The target was the biofilm growth-associated repressor of Alphaproteobacteria, represented by a sequence that may be one domain of the protein.

Target sequence: MTLQAVNLEGNASQKSESSLDTDQTSIFLKAIAHEGRLSILCRLAEGEASVSDLEALLNARQAAVSQQLARLRQEGLVNTRRQGKAIYYSLDKSSVRSNIEGLFRTFCVD

Starting design, a 69-residue minibinder: SIHGKAARFLGLLLERPDLKSKKVFKDIYDLLIRQIKTIKSPSVRRRARSLARIAKRKIKEAEAAEAAQ

The site was mostly helical. One stretch of the target included Leu20, Thr25, Ser26, Leu29, Ile32, Ala33 and Leu38, while another, near the C-terminus, supplied Ile100, Leu103, Phe104, Phe107 and Cys108. The binder faced them with its first two helices and the connecting loop.

All structures and binding effects described here were computed rather than measured. Each candidate was made by editing the working design, the best one found up to that point.

## Candidate 1: H3F/K60R

With H3F/K60R, predicted affinity improved over the starting design. In the binder's first helix, His3 had only grazed target Glu35, whereas Phe3 also brushed Leu38, a suitable neighbour for a nonpolar ring. Position 60, in the third helix, made no lasting target contact as either residue, so Phe3 was the likelier contributor. Although binder Phe9 lost contact with target Ile100, both edits were carried forward.

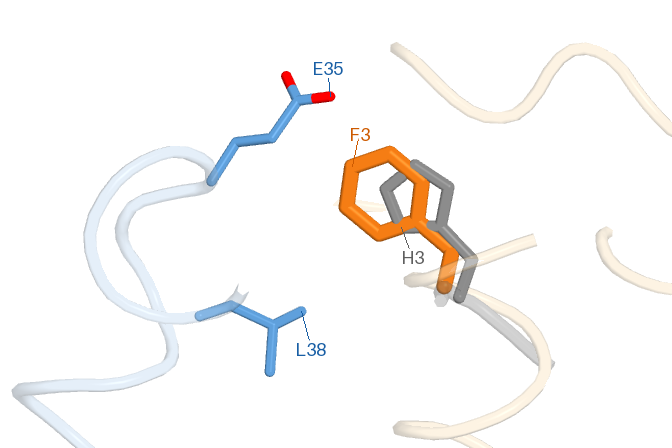
H3F beside target Glu35 and Leu38, with the old side chain in gray, the new one in orange and target residues in blue. The close-ups each come from a single predicted structure, whose polar contacts are dashed; only those that persist from model to model count as bonds in the text.

## Candidate 2: A6F/L19F/D27E

Placed in the working design, A6F/L19F/D27E shifted predicted binding unfavorably. Binder Phe6 added target Ile32 to its Leu38 contact, and Phe19 in the loop settled against target Leu20 and Thr25. However, binder Glu27 lost target Leu29 while keeping the hydrogen bond to Ser26, and binder Leu31 lost Ile32. The added bulk may have displaced useful packing, and the edits were dropped.

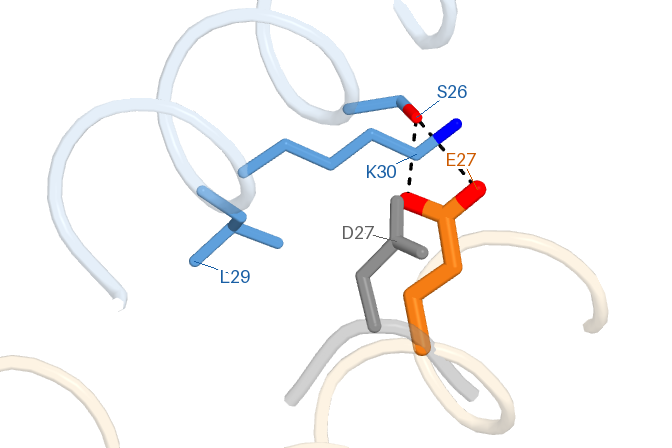
D27E beside target Ser26, Leu29 and Lys30.

## Candidate 3: L10G/V24L

L10G/V24L was evaluated next and was predicted to bind more weakly than the working design. In the second helix, Leu24 traded target Thr22 for Ser26. Binder Asp27 gained a salt bridge to target Lys30, but the helix lost contacts with Leu29 and Ile32 and its hydrogen bond to Ala33. Gly10 skimmed target Leu29 as leucine had, though its flexibility may have loosened the first helix.

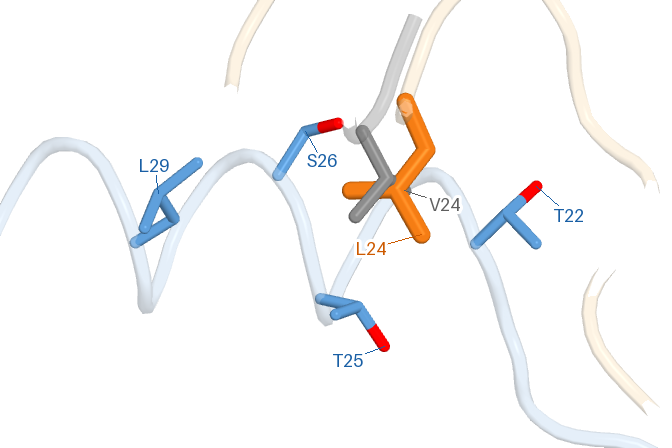
V24L with target Thr22, Thr25, Ser26 and Leu29.

## Candidate 4: L13M/R16S/L31Y

The L13M/R16S/L31Y form was predicted to grip the target far less tightly. Binder Leu31 had rested on target Leu29, Ile32 and Ala33, binder Arg16 on Leu20, and binder Leu13 had made only light contacts. The candidate could not be placed reliably on the target, so its contacts were unknown. Crowding by the larger tyrosine was one possibility.

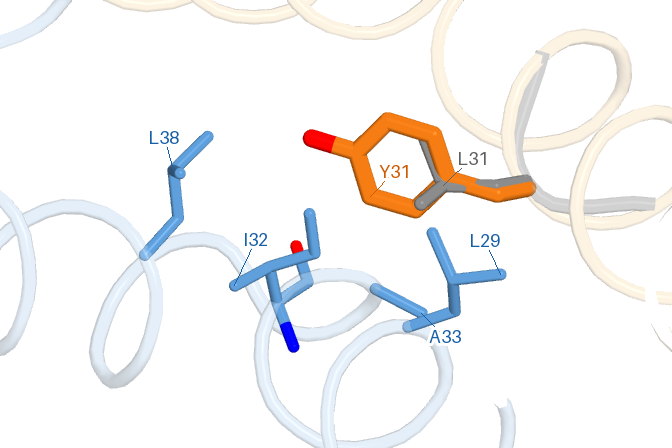
L31Y overlaid on the working design's pose, near target Leu29, Ile32, Ala33 and Leu38.

## Candidate 5: F3Q

The F3Q variant was a weaker predicted binder than the working design. Gln3 still grazed target Glu35 but no longer reached Leu38. Elsewhere, binder Asp27 lost target Leu29 and binder Arg16 gained Leu103. This single edit suggested that a nonpolar ring at position 3 was useful even with light contact, and Phe3 stayed.

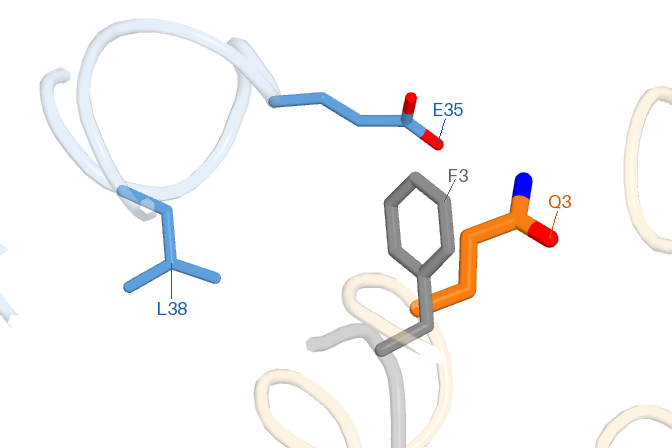
F3Q beside target Glu35 and Leu38.

## Candidate 6: F3H/F9V/I28V

With F3H/F9V/I28V, computed affinity fell sharply, and no dependable bound arrangement emerged. Binder Phe9 had sat among target Phe28, Ile32, Leu103, Phe104 and Phe107, while binder Ile28 had leaned on Leu29. The smaller valines probably left these hydrophobic surfaces poorly covered, but their effects could not be separated from the loss of Phe3.

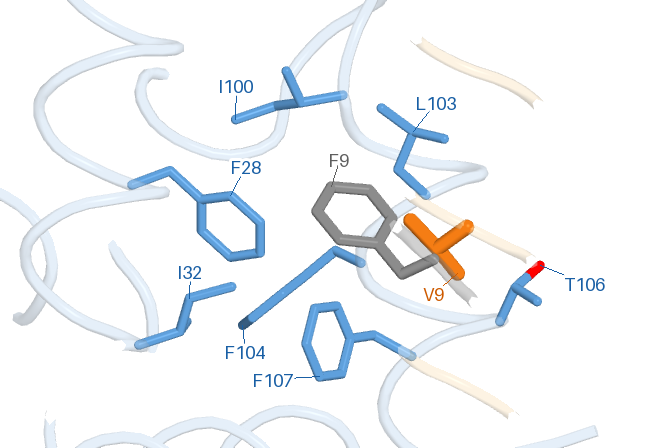
F9V among target Phe28, Ile32, Leu103, Phe104 and Phe107.

## Candidate 7: I2T/K23S

Introducing I2T/K23S shifted modelled binding strongly for the worse, leaving the binder's position uncertain. Its Ile2 had covered target Leu38, Ser39 and Cys42, and its Lys23 had formed a salt bridge with target Asp23. Threonine offered less nonpolar surface and serine no charge, so either edit could have been costly.

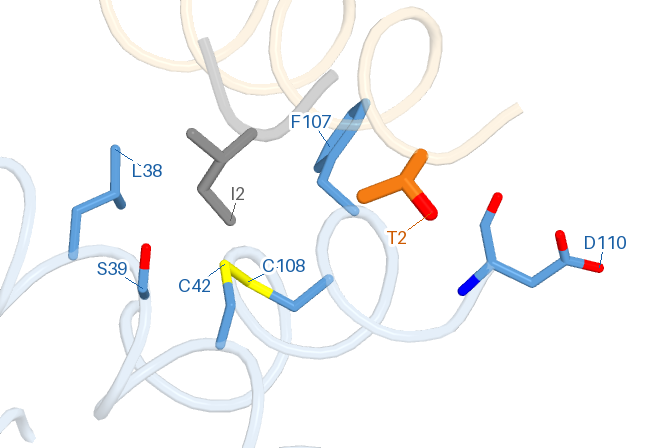
I2T overlaid on the working design's pose, near target Leu38, Ser39 and Cys42.

## Candidate 8: F9W

Evaluated alone, F9W was predicted to bind far more weakly than the working design. Trp9 kept target Leu103 and Phe107 and picked up Leu29, but lost Phe28, Ile32 and Phe104. The larger double ring apparently could not sit where phenylalanine had. This pocket seemed to select for shape as well as hydrophobicity.

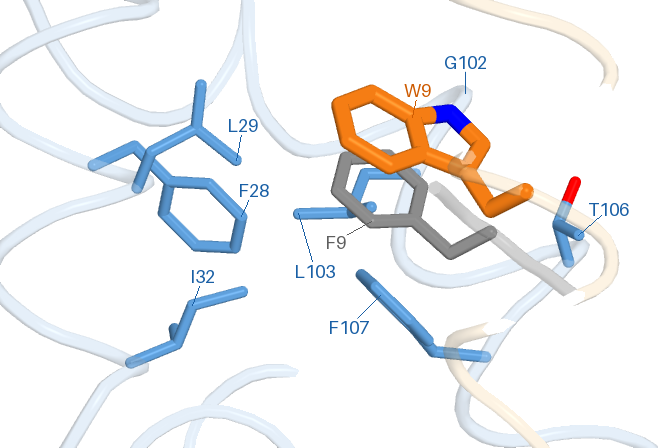
F9W among target Phe28, Leu29, Ile32, Leu103 and Phe107.

## Candidate 9: L19P/D27E

The L19P/D27E form had a much looser predicted grip and gave no trustworthy complex. Binder Leu19 had only skimmed target Leu20, whereas binder Asp27 had hydrogen-bonded to Ser26 and touched Leu29. Proline may have distorted the loop between the helices. Glu27 had also appeared in the weaker second candidate, but neither case isolated it.

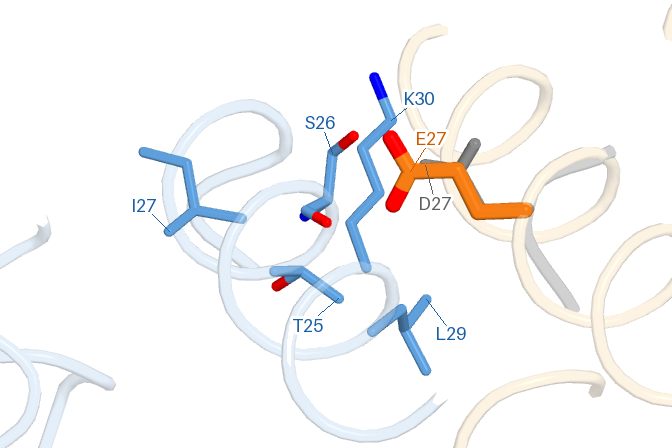
D27E overlaid on the working design's pose, near target Ser26, Leu29 and Lys30.

## Candidate 10: K5I/R8Y

The K5I/R8Y variant was computed to be a far weaker binder, with no well-defined placement. In the first helix, Lys5 and Arg8 had both lain against target Phe107, and Lys5 had hydrogen-bonded to the backbone of target Cys108. Long, flexible side chains with polar tips may have suited this edge better than a branched chain and a ring.

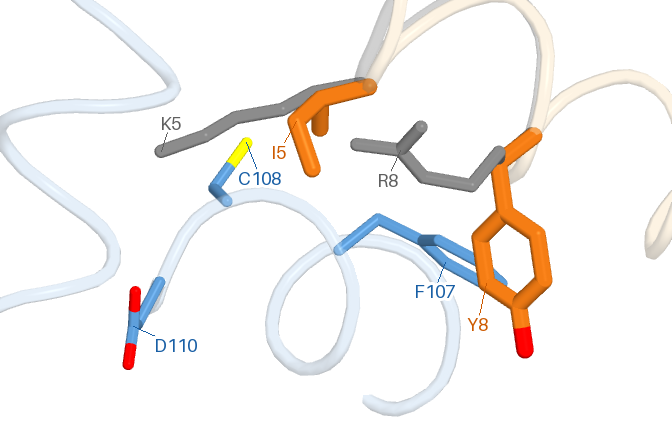
K5I/R8Y overlaid on the working design's pose, near target Phe107, Cys108 and Asp110.

## Candidate 11: K5R/L31I

Under K5R/L31I, predicted affinity diminished greatly, although both edits were chemically conservative. Arginine might not have reproduced lysine's bond to target Cys108, and isoleucine, which branches closer to the backbone, might have fitted poorly against target Leu29, Ile32 and Ala33. Without a reliable complex, contacts could not settle the cause.

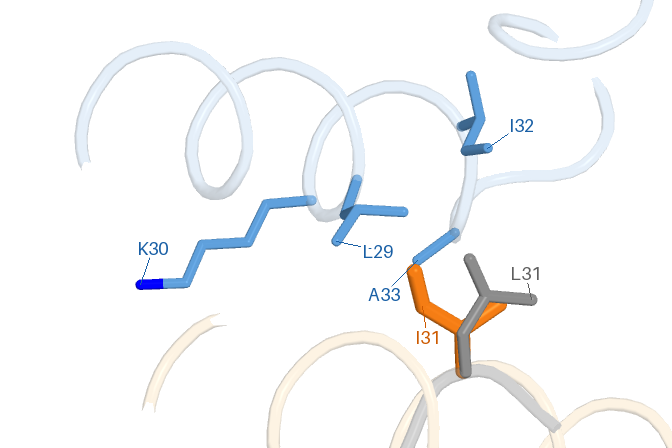
L31I overlaid on the working design's pose, near target Leu29, Lys30, Ile32 and Ala33.

## Candidate 12: F3V/F9N/Q35V

In the working design, F3V/F9N/Q35V caused a large unfavorable shift in predicted binding, and no convincing fit was found. Polar asparagine replaced the Phe9 ring that had filled the target's hydrophobic pocket, a plausible main cause. Yet the candidate also gave up Phe3 and Gln35, the latter a hydrogen-bond partner of the target's Ala33 backbone.

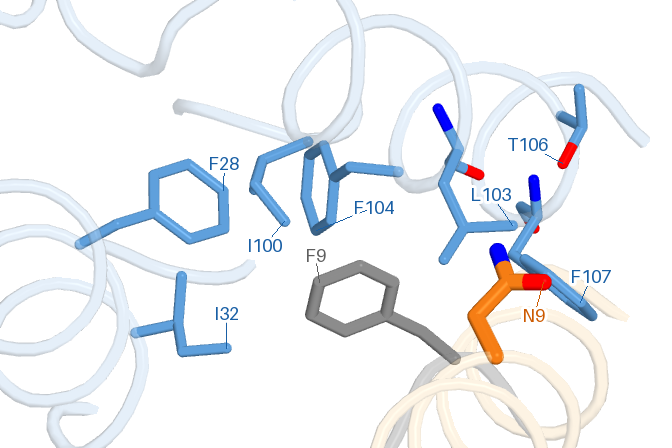
F9N overlaid on the working design's pose, among target Phe28, Ile32, Leu103, Phe104 and Phe107.

## Candidate 13: A6Y/L13E

On evaluation, A6Y/L13E was predicted to bind much more weakly, and its placement was unresolved. The binder's small Ala6 had sat against target Leu38, where tyrosine may have lacked room. Its Leu13 had lightly touched target Leu20, Thr25, Leu29 and Leu103, largely nonpolar surroundings unlikely to welcome a charge.

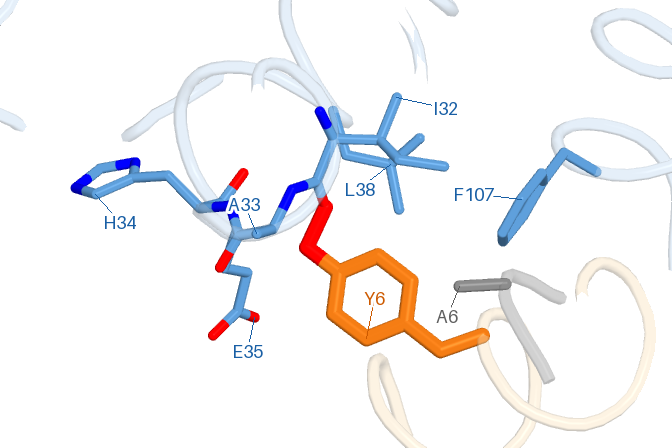
A6Y near target Ile32, Ala33, Glu35, Leu38 and Phe107.

## Candidate 14: I2M/R8Y/L31N

The I2M/R8Y/L31N form was expected to hold the target far less tightly. It altered the binder's packing at Ile2 (around target Leu38), Arg8 (on Phe107) and Leu31 (around Ile32). Asparagine seemed a poor match for that last nonpolar patch, but the modelled complex was too uncertain to assign blame. The working design still carried only H3F/K60R.

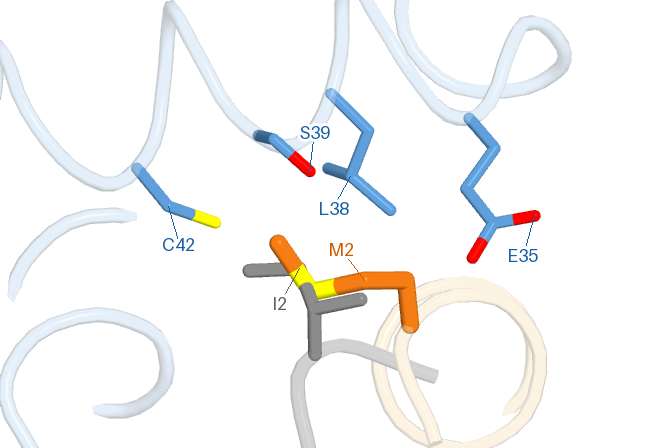
I2M beside target Glu35, Leu38, Ser39 and Cys42.

## Candidate 15: Q35W

With Q35W, predicted affinity improved greatly. In the binder's second helix, Gln35 had offered a hydrogen bond to the backbone of target Ala33. Trp35 preserved that bond while spreading over target Ile32, Ala33 and Leu38. Binder Phe9 and Leu13 also gained target Ile100, and binder Arg34 gained Ala33. Tryptophan probably suited this spot because it combined a hydrogen-bond donor with a broad nonpolar face. The edit was carried forward.

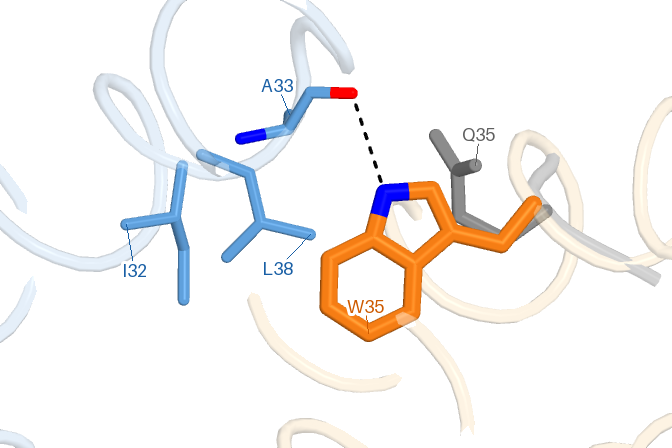
Q35W beside target Ile32, Ala33 and Leu38.

## Candidate 16: K23R/L31A/T38I

Added to the working design, K23R/L31A/T38I shifted predicted binding favorably. Along the second helix, Arg23 kept the salt bridge to target Asp23 and now packed against it in place of Thr22, while Ile38 reached target Glu35, where threonine had made no lasting contact. Ala31 retained only target Ala33, so leucine's wider packing appeared dispensable here, perhaps because binder Trp35 now covered Ile32. Binder Asp18 also gained a hydrogen bond to the target's Leu20 backbone. All three edits were kept, though none could be credited alone.

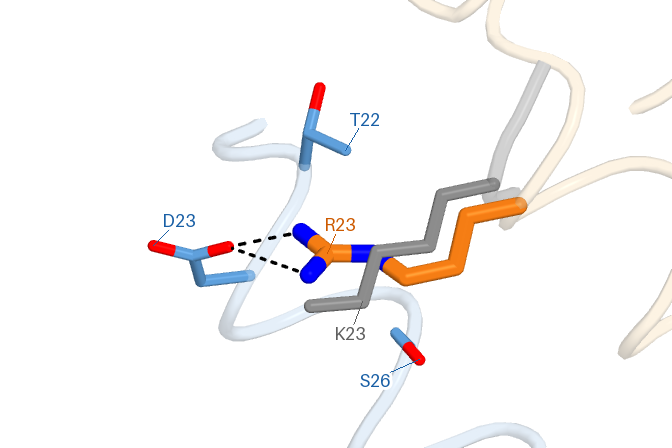
K23R with target Thr22, Asp23 and Ser26.

## Candidate 17: D27Q/R34M

When evaluated, D27Q/R34M was predicted to bind far more weakly than the working design. Gln27 retained aspartate's contacts with target Ser26, Leu29 and Lys30, while Met34 only grazed Ala33, on which arginine had rested. Binder Leu19 and Arg23 lost packing on target Thr25 and Asp23, respectively. These modest changes did not fully explain the drop, though removing a negative charge near target Lys30 may have contributed.

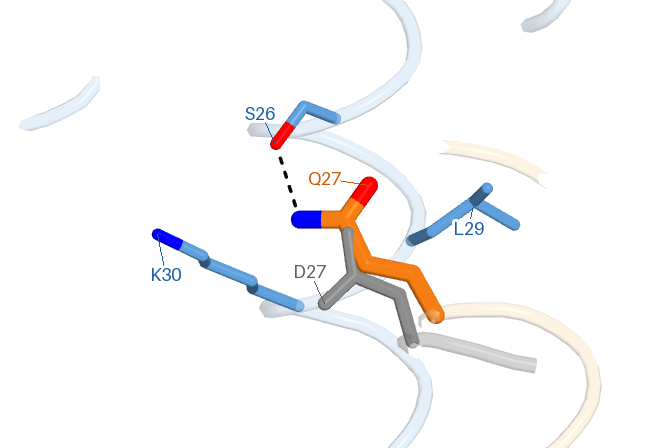
D27Q beside target Ser26, Leu29 and Lys30.

## Candidate 18: D18Y/L19I/V24N

The D18Y/L19I/V24N variant was about equal to the working design in predicted binding. In the loop, Tyr18 exchanged a hydrogen bond to target Leu20 for packing on Leu20 and Leu103, while Ile19 touched Leu20 and Thr25 more lightly than leucine had. Binder Asn24 added a hydrogen bond to the backbone of target Thr22. Gains and losses apparently balanced, and the edits were not adopted.

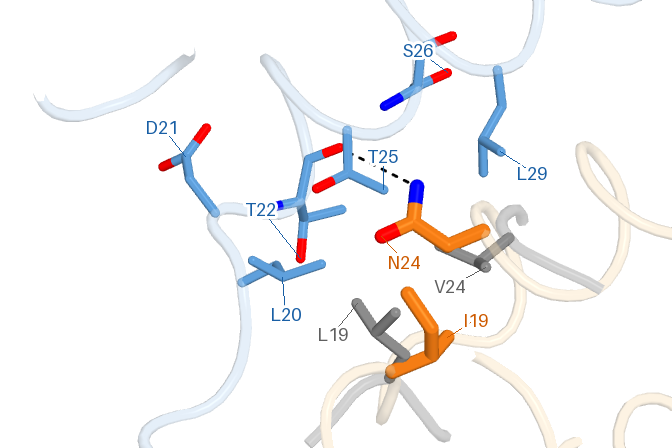
L19I/V24N near target Leu20, Thr22, Thr25 and Ser26.

## The final design

The best design overall was candidate 16, which carried H3F/K23R/L31A/Q35W/T38I/K60R. It had a confidently modelled interface and was predicted to bind far better than the start.

Final sequence: SIFGKAARFLGLLLERPDLKSKRVFKDIYDALIRWIKIIKSPSVRRRARSLARIAKRKIREAEAAEAAQ

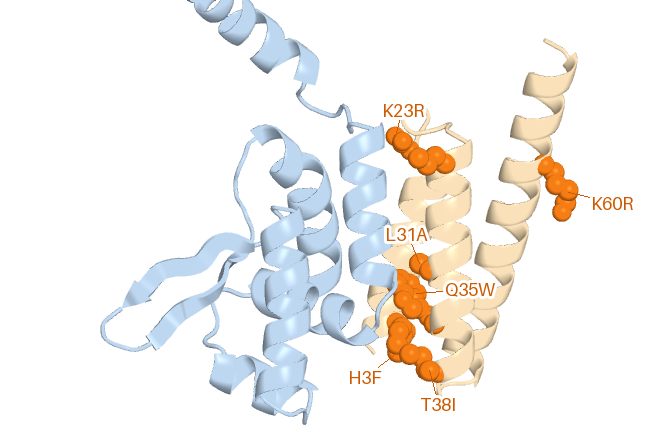
The final complex, with the target in pale blue, the binder in pale orange and side chains that differ from the start as orange spheres.

## What this target wanted from a binder

The predictions favored a hydrophobic interface built around two binder aromatics: Phe9 in the pocket lined by target Phe28, Ile32, Ile100, Leu103, Phe104 and Phe107, and Trp35, which both packed on and hydrogen-bonded to target Ile32 and Ala33. Around target Leu38, they favored nonpolar Ile2 and Phe3 and a small Ala6.

At the edges, the favored design paired binder Lys5 with the target's Cys108 backbone, Arg8 with target Phe107, a positive residue at 23 with target Asp23, and Asp27 with target Ser26, though support for these came only from combined edits. Binder positions 18, 19 and 24 tolerated some change, and position 31 accepted alanine with Trp35 present.

The clearest things to avoid were tryptophan at binder position 9 and glutamine at 3. The predictions also disfavored combinations that put small or polar residues at 9, large rings at 6, a charge at 13, glycine in the first helix or proline in the loop.